# Side-chain edits in a minibinder against a DUF465 protein

The starting design is a 93-residue minibinder whose position on its target, a bacterial DUF465 domain-containing protein, cannot be modelled with confidence. All structures and binding outcomes described here are computed rather than measured.

Target sequence, possibly one domain of the protein: MQARRPCAGESHTGGNMTQEQHAREVLLEEDDEYRDLAEQHRALESRLAELLDHPYPSGAEQVEEATLKKRKLHIKDRMEHILRRRLTPRAEDGEPLLGR

Starting design: SGEIRELERQINEVFAQIMQIGKKHIEEVPEEVIEALLEAVQGFEEAMREAKKQGPAAYIKALKAVLQALKEIKEMMKEIVKEQIKEKERQNQ

Predicted structure:
Amino acid sequence: MQARRPCAGESHTGGNMTQEQHAREVLLEEDDEYRDLAEQHRALESRLAELLDHPYPSGAEQVEEATLKKRKLHIKDRMEHILRRRLTPRAEDGEPLLGR
Amino acid sequence: SGEIRELERQINEVFAQIMQIGKKHIEEVPEEVIEALLEAVQGFEEAMREAKKQGPAAYIKALKAVLQALKEIKEMMKEIVKEQIKEKERQNQ
Repeated sequence: MQARRPCAGESHTGGNMTQEQHAREVLLEEDDEYRDLAEQHRALESRLAELLDHPYPSGAEQVEEATLKKRKLHIKDRMEHILRRRLTPRAEDGEPLLGR
Repeated sequence: SGEIRELERQINEVFAQIMQIGKKHIEEVPEEVIEALLEAVQGFEEAMREAKKQGPAAYIKALKAVLQALKEIKEMMKEIVKEQIKEKERQNQ
């Protein structure tokens, strides 16, 4: 009797990434809040790139970088929350998983 | 001038300490506090720039005022972080 080995090579990780990417694309087309957040995120990334291109940032630029990074994290957390709600089956009426 | 260089060094040091508090406690520092810091630092840099044009004596005076203001901001940020930690603990009870 040969030792049973688990099947190798299944990669449902690619499936999860495809499902999440598809959901993001749908949200961008259909969800006004998600689209607005994505636009804000893009603007913040653009401004951060400009600041990071400065080899000797001023004190104000250093604080601005911190401000934008914090806003970016907040926006990303909100977008991820929206994405997770779309990907979560609607199993319980009215009660989000995190008590929201 | 040696005095100018020393004041600039102290300003940079206190500013770095303020930024360290903000980074260490990024969850506890409200966005409005960081935004107020940005406006204050912009004002400090403008004031120092204008004073530098007026000559060394005016520049030294501006540097001393900025250094004092930054020390006060540092203490205010410590208190804000402390208050936010206490508020978070109260909400968790």

Each candidate is made from the working design, the highest-ranked sequence so far, and compared with it. Edits are always to the binder.

## V41Y

Suppose Val41, in the binder's second helix, becomes tyrosine. Is binding predicted to drop?

Result: Yes, it is predicted to drop. A large aromatic side chain replaces a small branched one, but neither version is placed reliably enough for contacts to explain the loss.

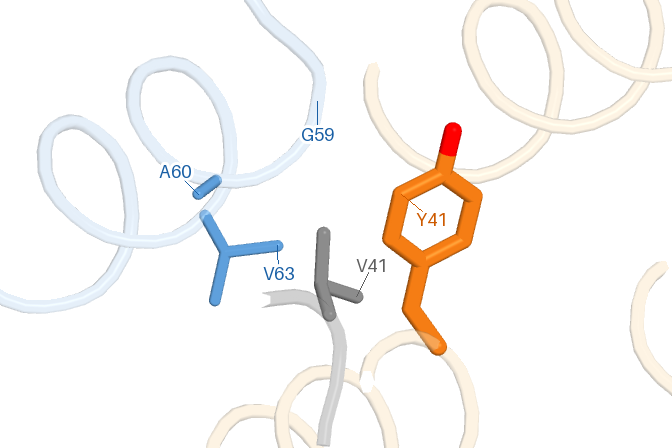
V41Y with target Gly59, Ala60 and Val63, showing the old side chain in gray, the new in orange and target residues in blue. These views use one predicted model apiece and draw its polar contacts as dashes; some don't hold up in repeat predictions, and the text doesn't count them.

## E45F

How should E45F, also in the second helix, rank against the working design?

Result: Below it in predicted binding. Exchanging a negative charge for a hydrophobic ring leaves the binder's placement uncertain, and the cause of the loss is unclear.

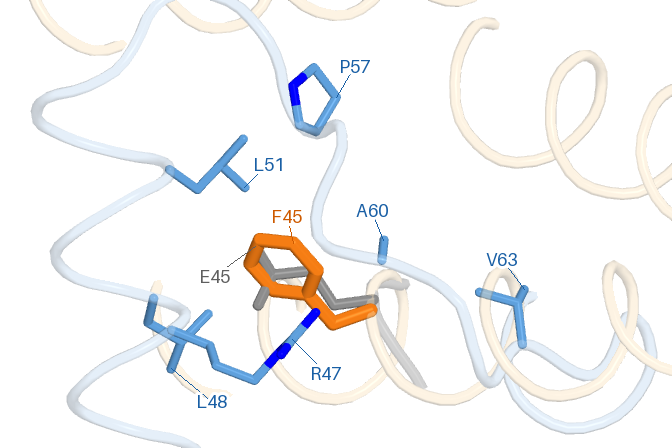
E45F, with the old binder overlaid on the new pose, beside target Arg47, Leu48, Leu51, Pro57, Ala60 and Val63.

## V29E

Does V29E, in a binder loop, enhance binding?

Result: No, it reduces modelled binding. The loop gains a charge in place of a small hydrophobic group, with no dependable contacts to interpret.

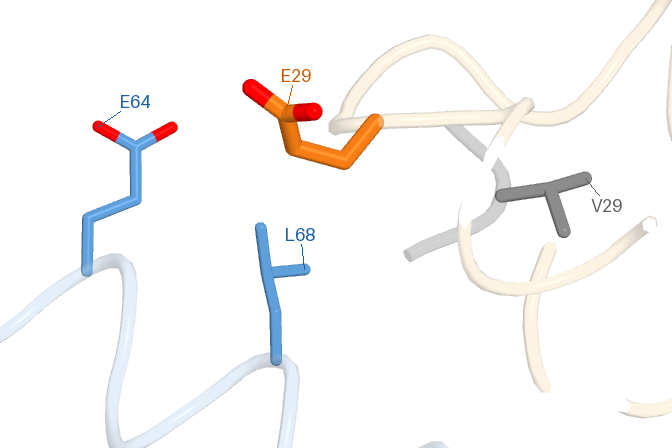
V29E, with the old binder overlaid on the new pose, beside target Glu64 and Leu68.

## E31H

What is the likely effect of E31H in the second helix?

Result: A loss in binding is predicted. A mostly neutral ring replaces the acid, and the complex remains too uncertain to show why that hurts.

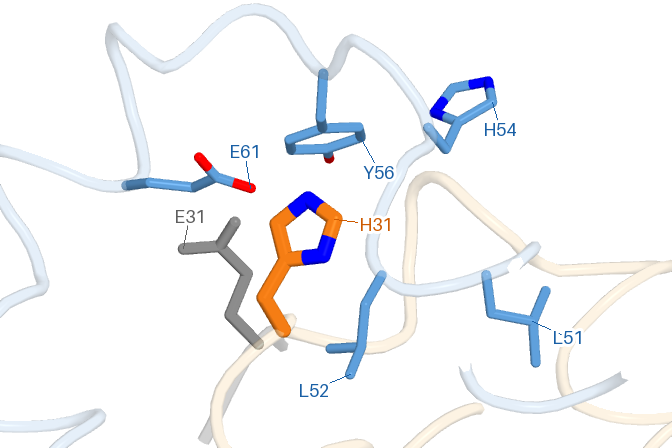
E31H, with the old binder overlaid on the new pose, beside target Leu51, Leu52, His54, Tyr56 and Glu61.

## V41F

If binder Val41 becomes phenylalanine, is binding expected to fall?

Result: Yes, it is expected to fall, again without a reliable placement. Both aromatic replacements rank below valine, which suggests limited room here. The starting sequence remains the working design.

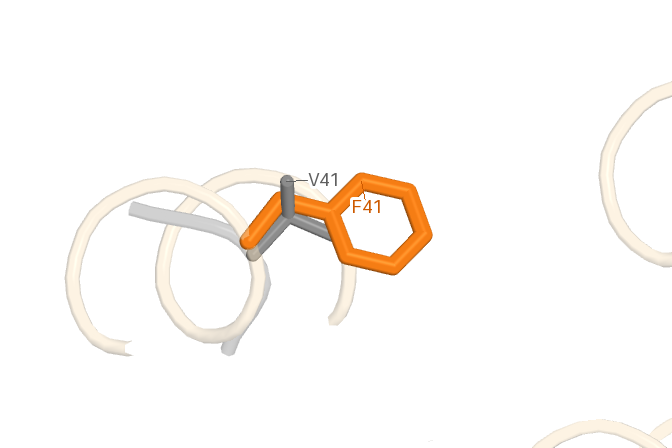
V41F, with the old binder overlaid on the new pose and no target residue near enough to draw.

## I34L

Where should I34L, in the second helix, rank against the working design?

Result: Far above it in predicted binding. The binder now takes a well-defined position, with Leu34 resting against target Thr67 and Lys70. Leucine is the same size as isoleucine but branches farther from the backbone and generally suits helices better. Either shape or helix preference could account for the gain. I34L is carried forward.

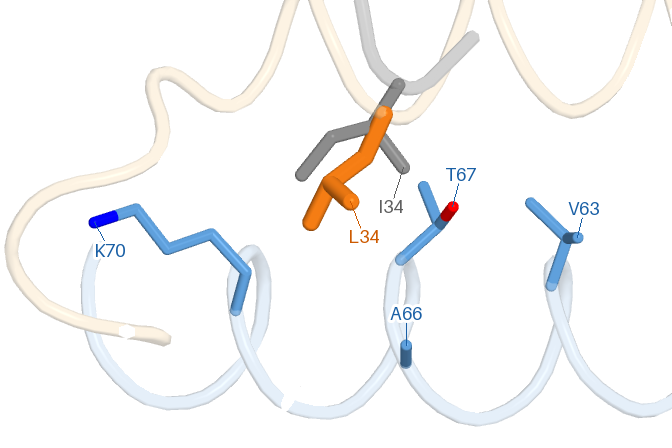
I34L beside target Val63, Ala66, Thr67 and Lys70.

## L38I and E45Q

Do L38I and E45Q, both in the second helix, enhance binding?

Result: No, computed binding falls sharply, and the placement becomes uncertain. In the working design, Leu38 lies against target Ala60, Val63 and Glu64, while binder Glu45 hydrogen-bonds to the backbone of target Gly59 and Ala60. Moving the branch point could disturb the packing and removing the charge could weaken the bonds, but the two effects cannot be separated.

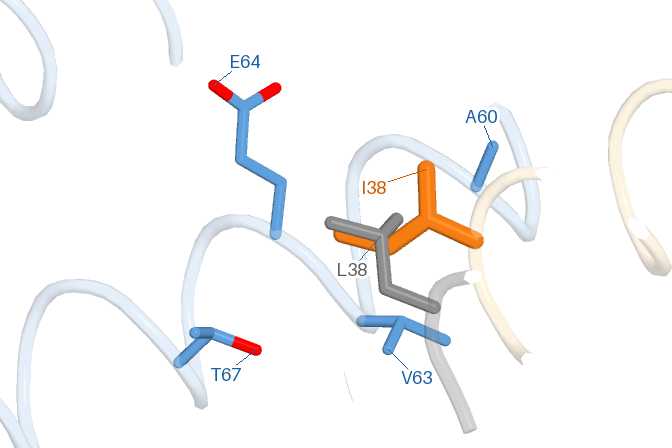
L38I beside target Ala60, Val63, Glu64 and Thr67.

## E45H

What is E45H likely to do on its own?

Result: A large loss in binding is predicted, with no clear docking position. The partners of binder Glu45, target Gly59 and Ala60, begin a helix, where exposed backbone NH groups tend to welcome a negative charge. Glutamate probably caps that helix end, a role for which histidine lacks the charge and shape.

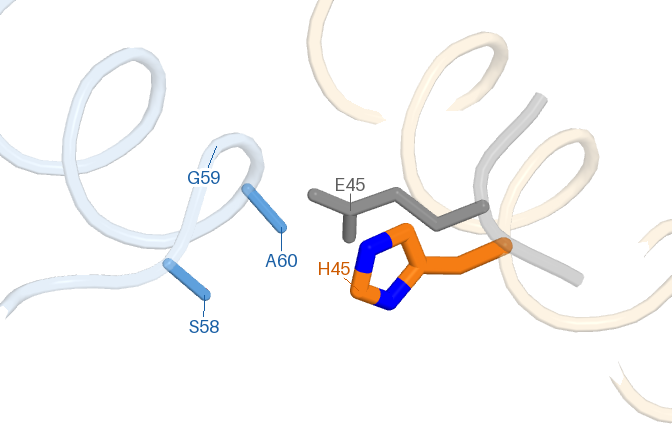
E45H beside target Ser58, Gly59 and Ala60.

## E45L

Assume E45L is introduced instead. Is binding predicted to drop?

Result: Yes, it is predicted to drop steeply, and the binder no longer docks convincingly. Leucine suits a helix, but its side chain cannot hydrogen-bond to target Gly59 or Ala60. This supports a specific polar role for binder Glu45, which stays.

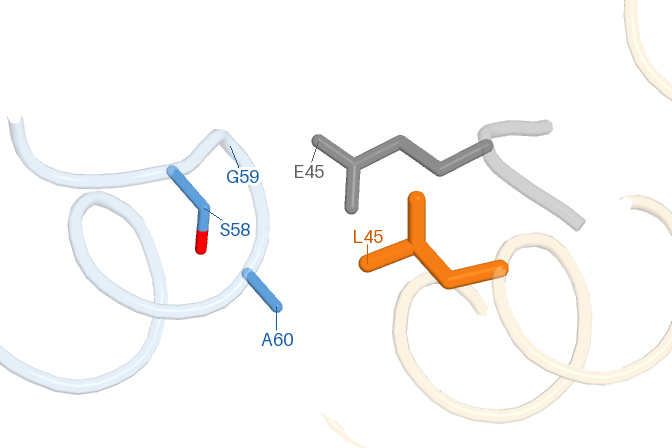
E45L beside target Ser58, Gly59 and Ala60.

## I26F and E31L

How should a candidate with I26F in the loop and E31L in the second helix rank?

Result: Far above the working design in modelled binding. Binder Ile26 touches target Lys70 and makes a backbone hydrogen bond to it. Phe26 keeps both interactions and also reaches target Lys69 and Leu73. Binder Leu31 gives up the salt bridge from Glu31 to target Arg71, but still lies against Lys70 and Arg71 and adds His74.

Elsewhere, binder Leu34 gains a backbone hydrogen bond to target Thr67, and binder Glu45 settles against target Ala60. Lysine and arginine have long hydrocarbon stems, so covering this patch with nonpolar groups may outweigh the lost salt bridge. Neither edit can be credited alone, and both are carried forward.

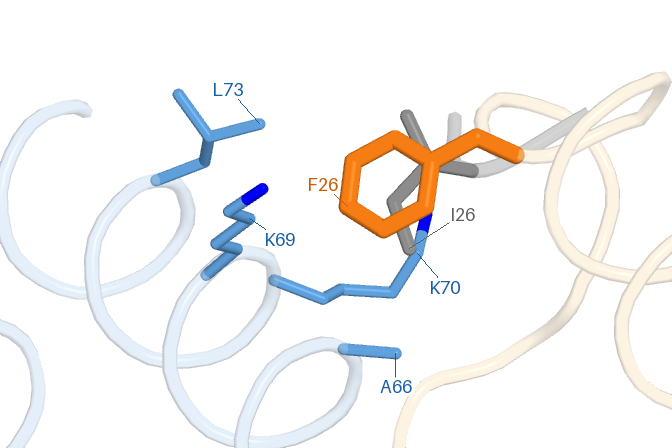
I26F beside target Ala66, Lys69, Lys70 and Leu73.

## M19L and L34V

Does pairing M19L, in the first helix, with L34V strengthen binding?

Result: No, predicted binding is much weaker, and the binder's position is unresolved. Before the edits, its Met19 meets target Gln62 and Val63, and its Leu34 meets target Thr67 and Lys70. Both replacements have less reach, and valine branches near the backbone as the original Ile34 does. Either edit could be responsible.

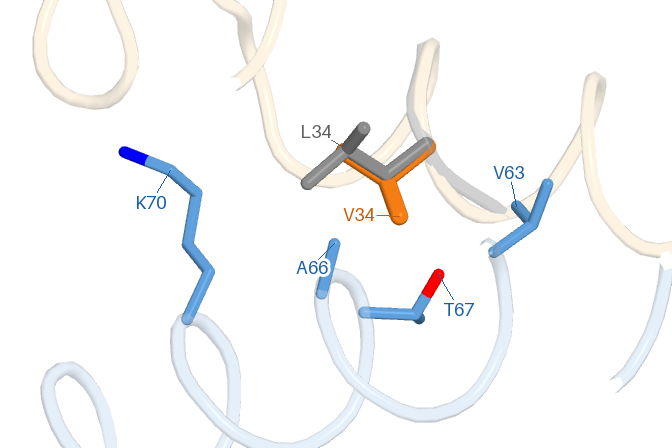
L34V, overlaid on the earlier pose, beside target Val63, Ala66, Thr67 and Lys70.

## L34M and E45P

What is the likely effect of L34M together with E45P?

Result: A loss in computed binding. Binder Met34 keeps the packing and backbone hydrogen bond with target Thr67 but loses Lys70. Binder Pro45 makes no lasting target contact, so the bonds to Gly59 and Ala60 disappear.

Other binder residues adjust: Leu38 trades target Ala60 for Thr67, Val41 trades target Gly59 for Val63, and Phe15 leaves target Gln62. Proline may also strain the helix. The contacts do not explain why this pair costs less than E45H or E45L alone.

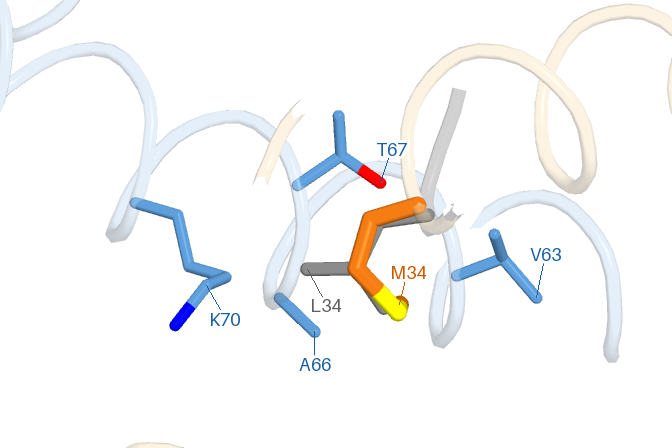
L34M beside target Val63, Ala66, Thr67 and Lys70.

## F26H

Suppose binder Phe26 becomes histidine. Is binding expected to weaken?

Result: Yes, it is expected to weaken greatly. Phe26 spans target Lys69, Lys70 and Leu73, whereas His26 holds no consistent contact and the binder shifts position. A smaller, more polar ring appears to be a poor match for this nonpolar patch.

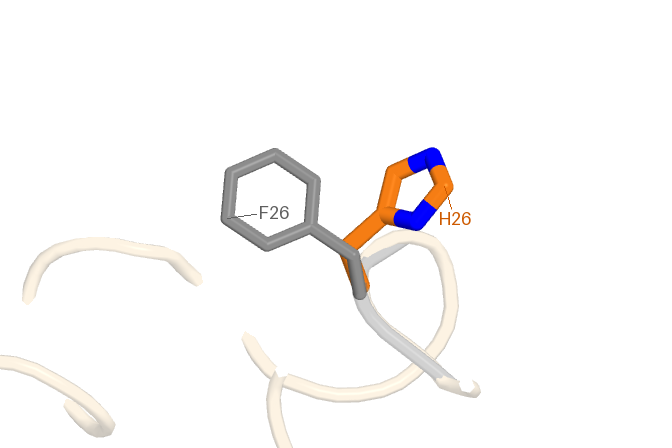
F26H, with the old binder overlaid on the new pose and no target residue near enough to draw.

## F26Q and E45Q

Where should F26Q with E45Q stand against the working design?

Result: Far below it in predicted binding, without a trustworthy placement. One edit removes the ring that covers target Lys69, Lys70 and Leu73, and the other removes the charge facing target Gly59 and Ala60. Both plausibly contribute, though their shares are unknown.

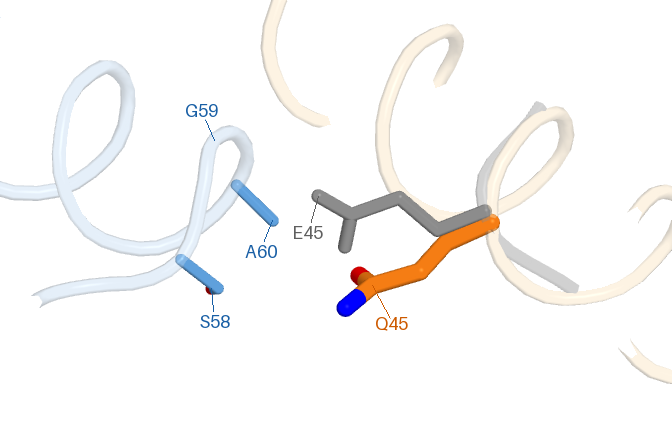
E45Q, overlaid on the earlier pose, beside target Ser58, Gly59 and Ala60.

## F15Y and L31I

Does F15Y, in the first helix, improve binding when combined with L31I?

Result: No, modelled binding drops a long way. Binder Phe15 contacts target Gly59, Gln62 and Val63, but Tyr15 keeps only Gly59. Binder Ile31 retains the partners of Leu31: target Lys70, Arg71 and His74.

In addition, binder Leu38 loses target Ala60, binder Val41 loses target Gly59, and binder Glu45 loses its hydrogen bond to that glycine. The pattern suggests that the added hydroxyl unsettles this end of the interface, although a cost from L31I cannot be excluded.

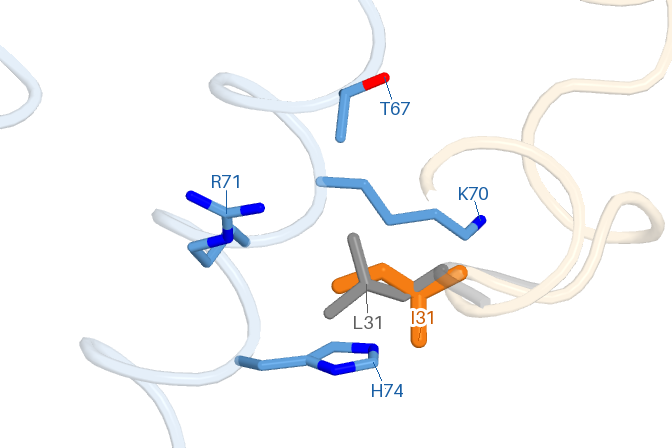
L31I beside target Thr67, Lys70, Arg71 and His74.

## L31A

What is L31A likely to do?

Result: Weaker binding is predicted. Binder Ala31 only grazes target Lys70 and His74 and no longer reaches Arg71. Binder Leu34 picks up target Ala66, while binder Glu45 loses its packing against target Ala60. A methyl group seems too small to cover the surface that leucine does, and Leu31 stays.

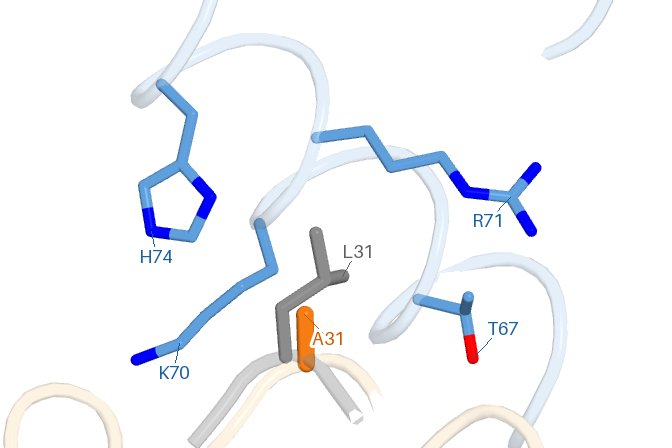
L31A beside target Thr67, Lys70, Arg71 and His74.

## What does this target want from a binder?

The best design carries I26F, E31L and I34L. It ranks far above the start in predicted binding, and its interface is modelled with confidence.

Final design: SGEIRELERQINEVFAQIMQIGKKHFEEVPLEVLEALLEAVQGFEEAMREAKKQGPAAYIKALKAVLQALKEIKEMMKEIVKEQIKEKERQNQ

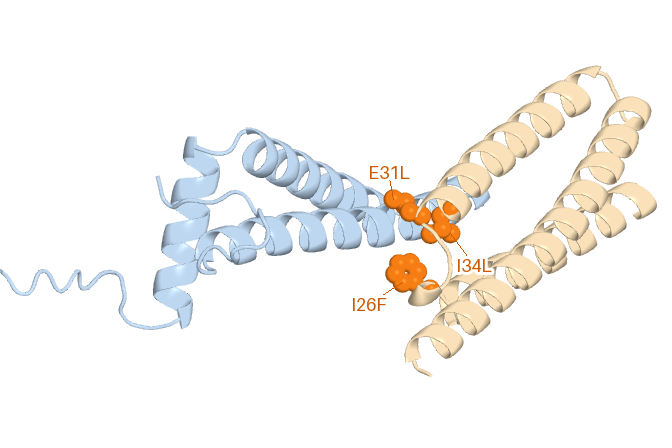
The final complex, with the target pale blue, the binder pale orange and the side chains changed by I26F, E31L and I34L as orange spheres.

The predictions favor a mostly hydrophobic face laid along the target helix from Gly59 to His74. At the start of that helix, they favor glutamate at binder position 45, hydrogen-bonded to the target backbone. Nearby, binder Phe15, Met19, Leu37, Leu38 and Val41 cover the area around target Gly59, Ala60 and Val63.

Farther along, they favor leucine at binder position 34 against target Thr67 and Lys70, a large nonpolar ring at 26 against Lys69, Lys70 and Leu73, and leucine at 31 against Lys70, Arg71 and His74. Binder Val29 adds a backbone hydrogen bond to target Lys70, and binder Glu35, which no candidate alters, forms a salt bridge with target Arg71.

On the binder, the predictions argue against replacing Glu45, making position 26 polar, trimming 31 to alanine or branching close to the backbone at 34. Aromatic rings at 41 also rank lower, though only in a design of uncertain placement. The cautions against F15Y, M19L, L31I and L38I are less firm, because each appears only alongside another edit.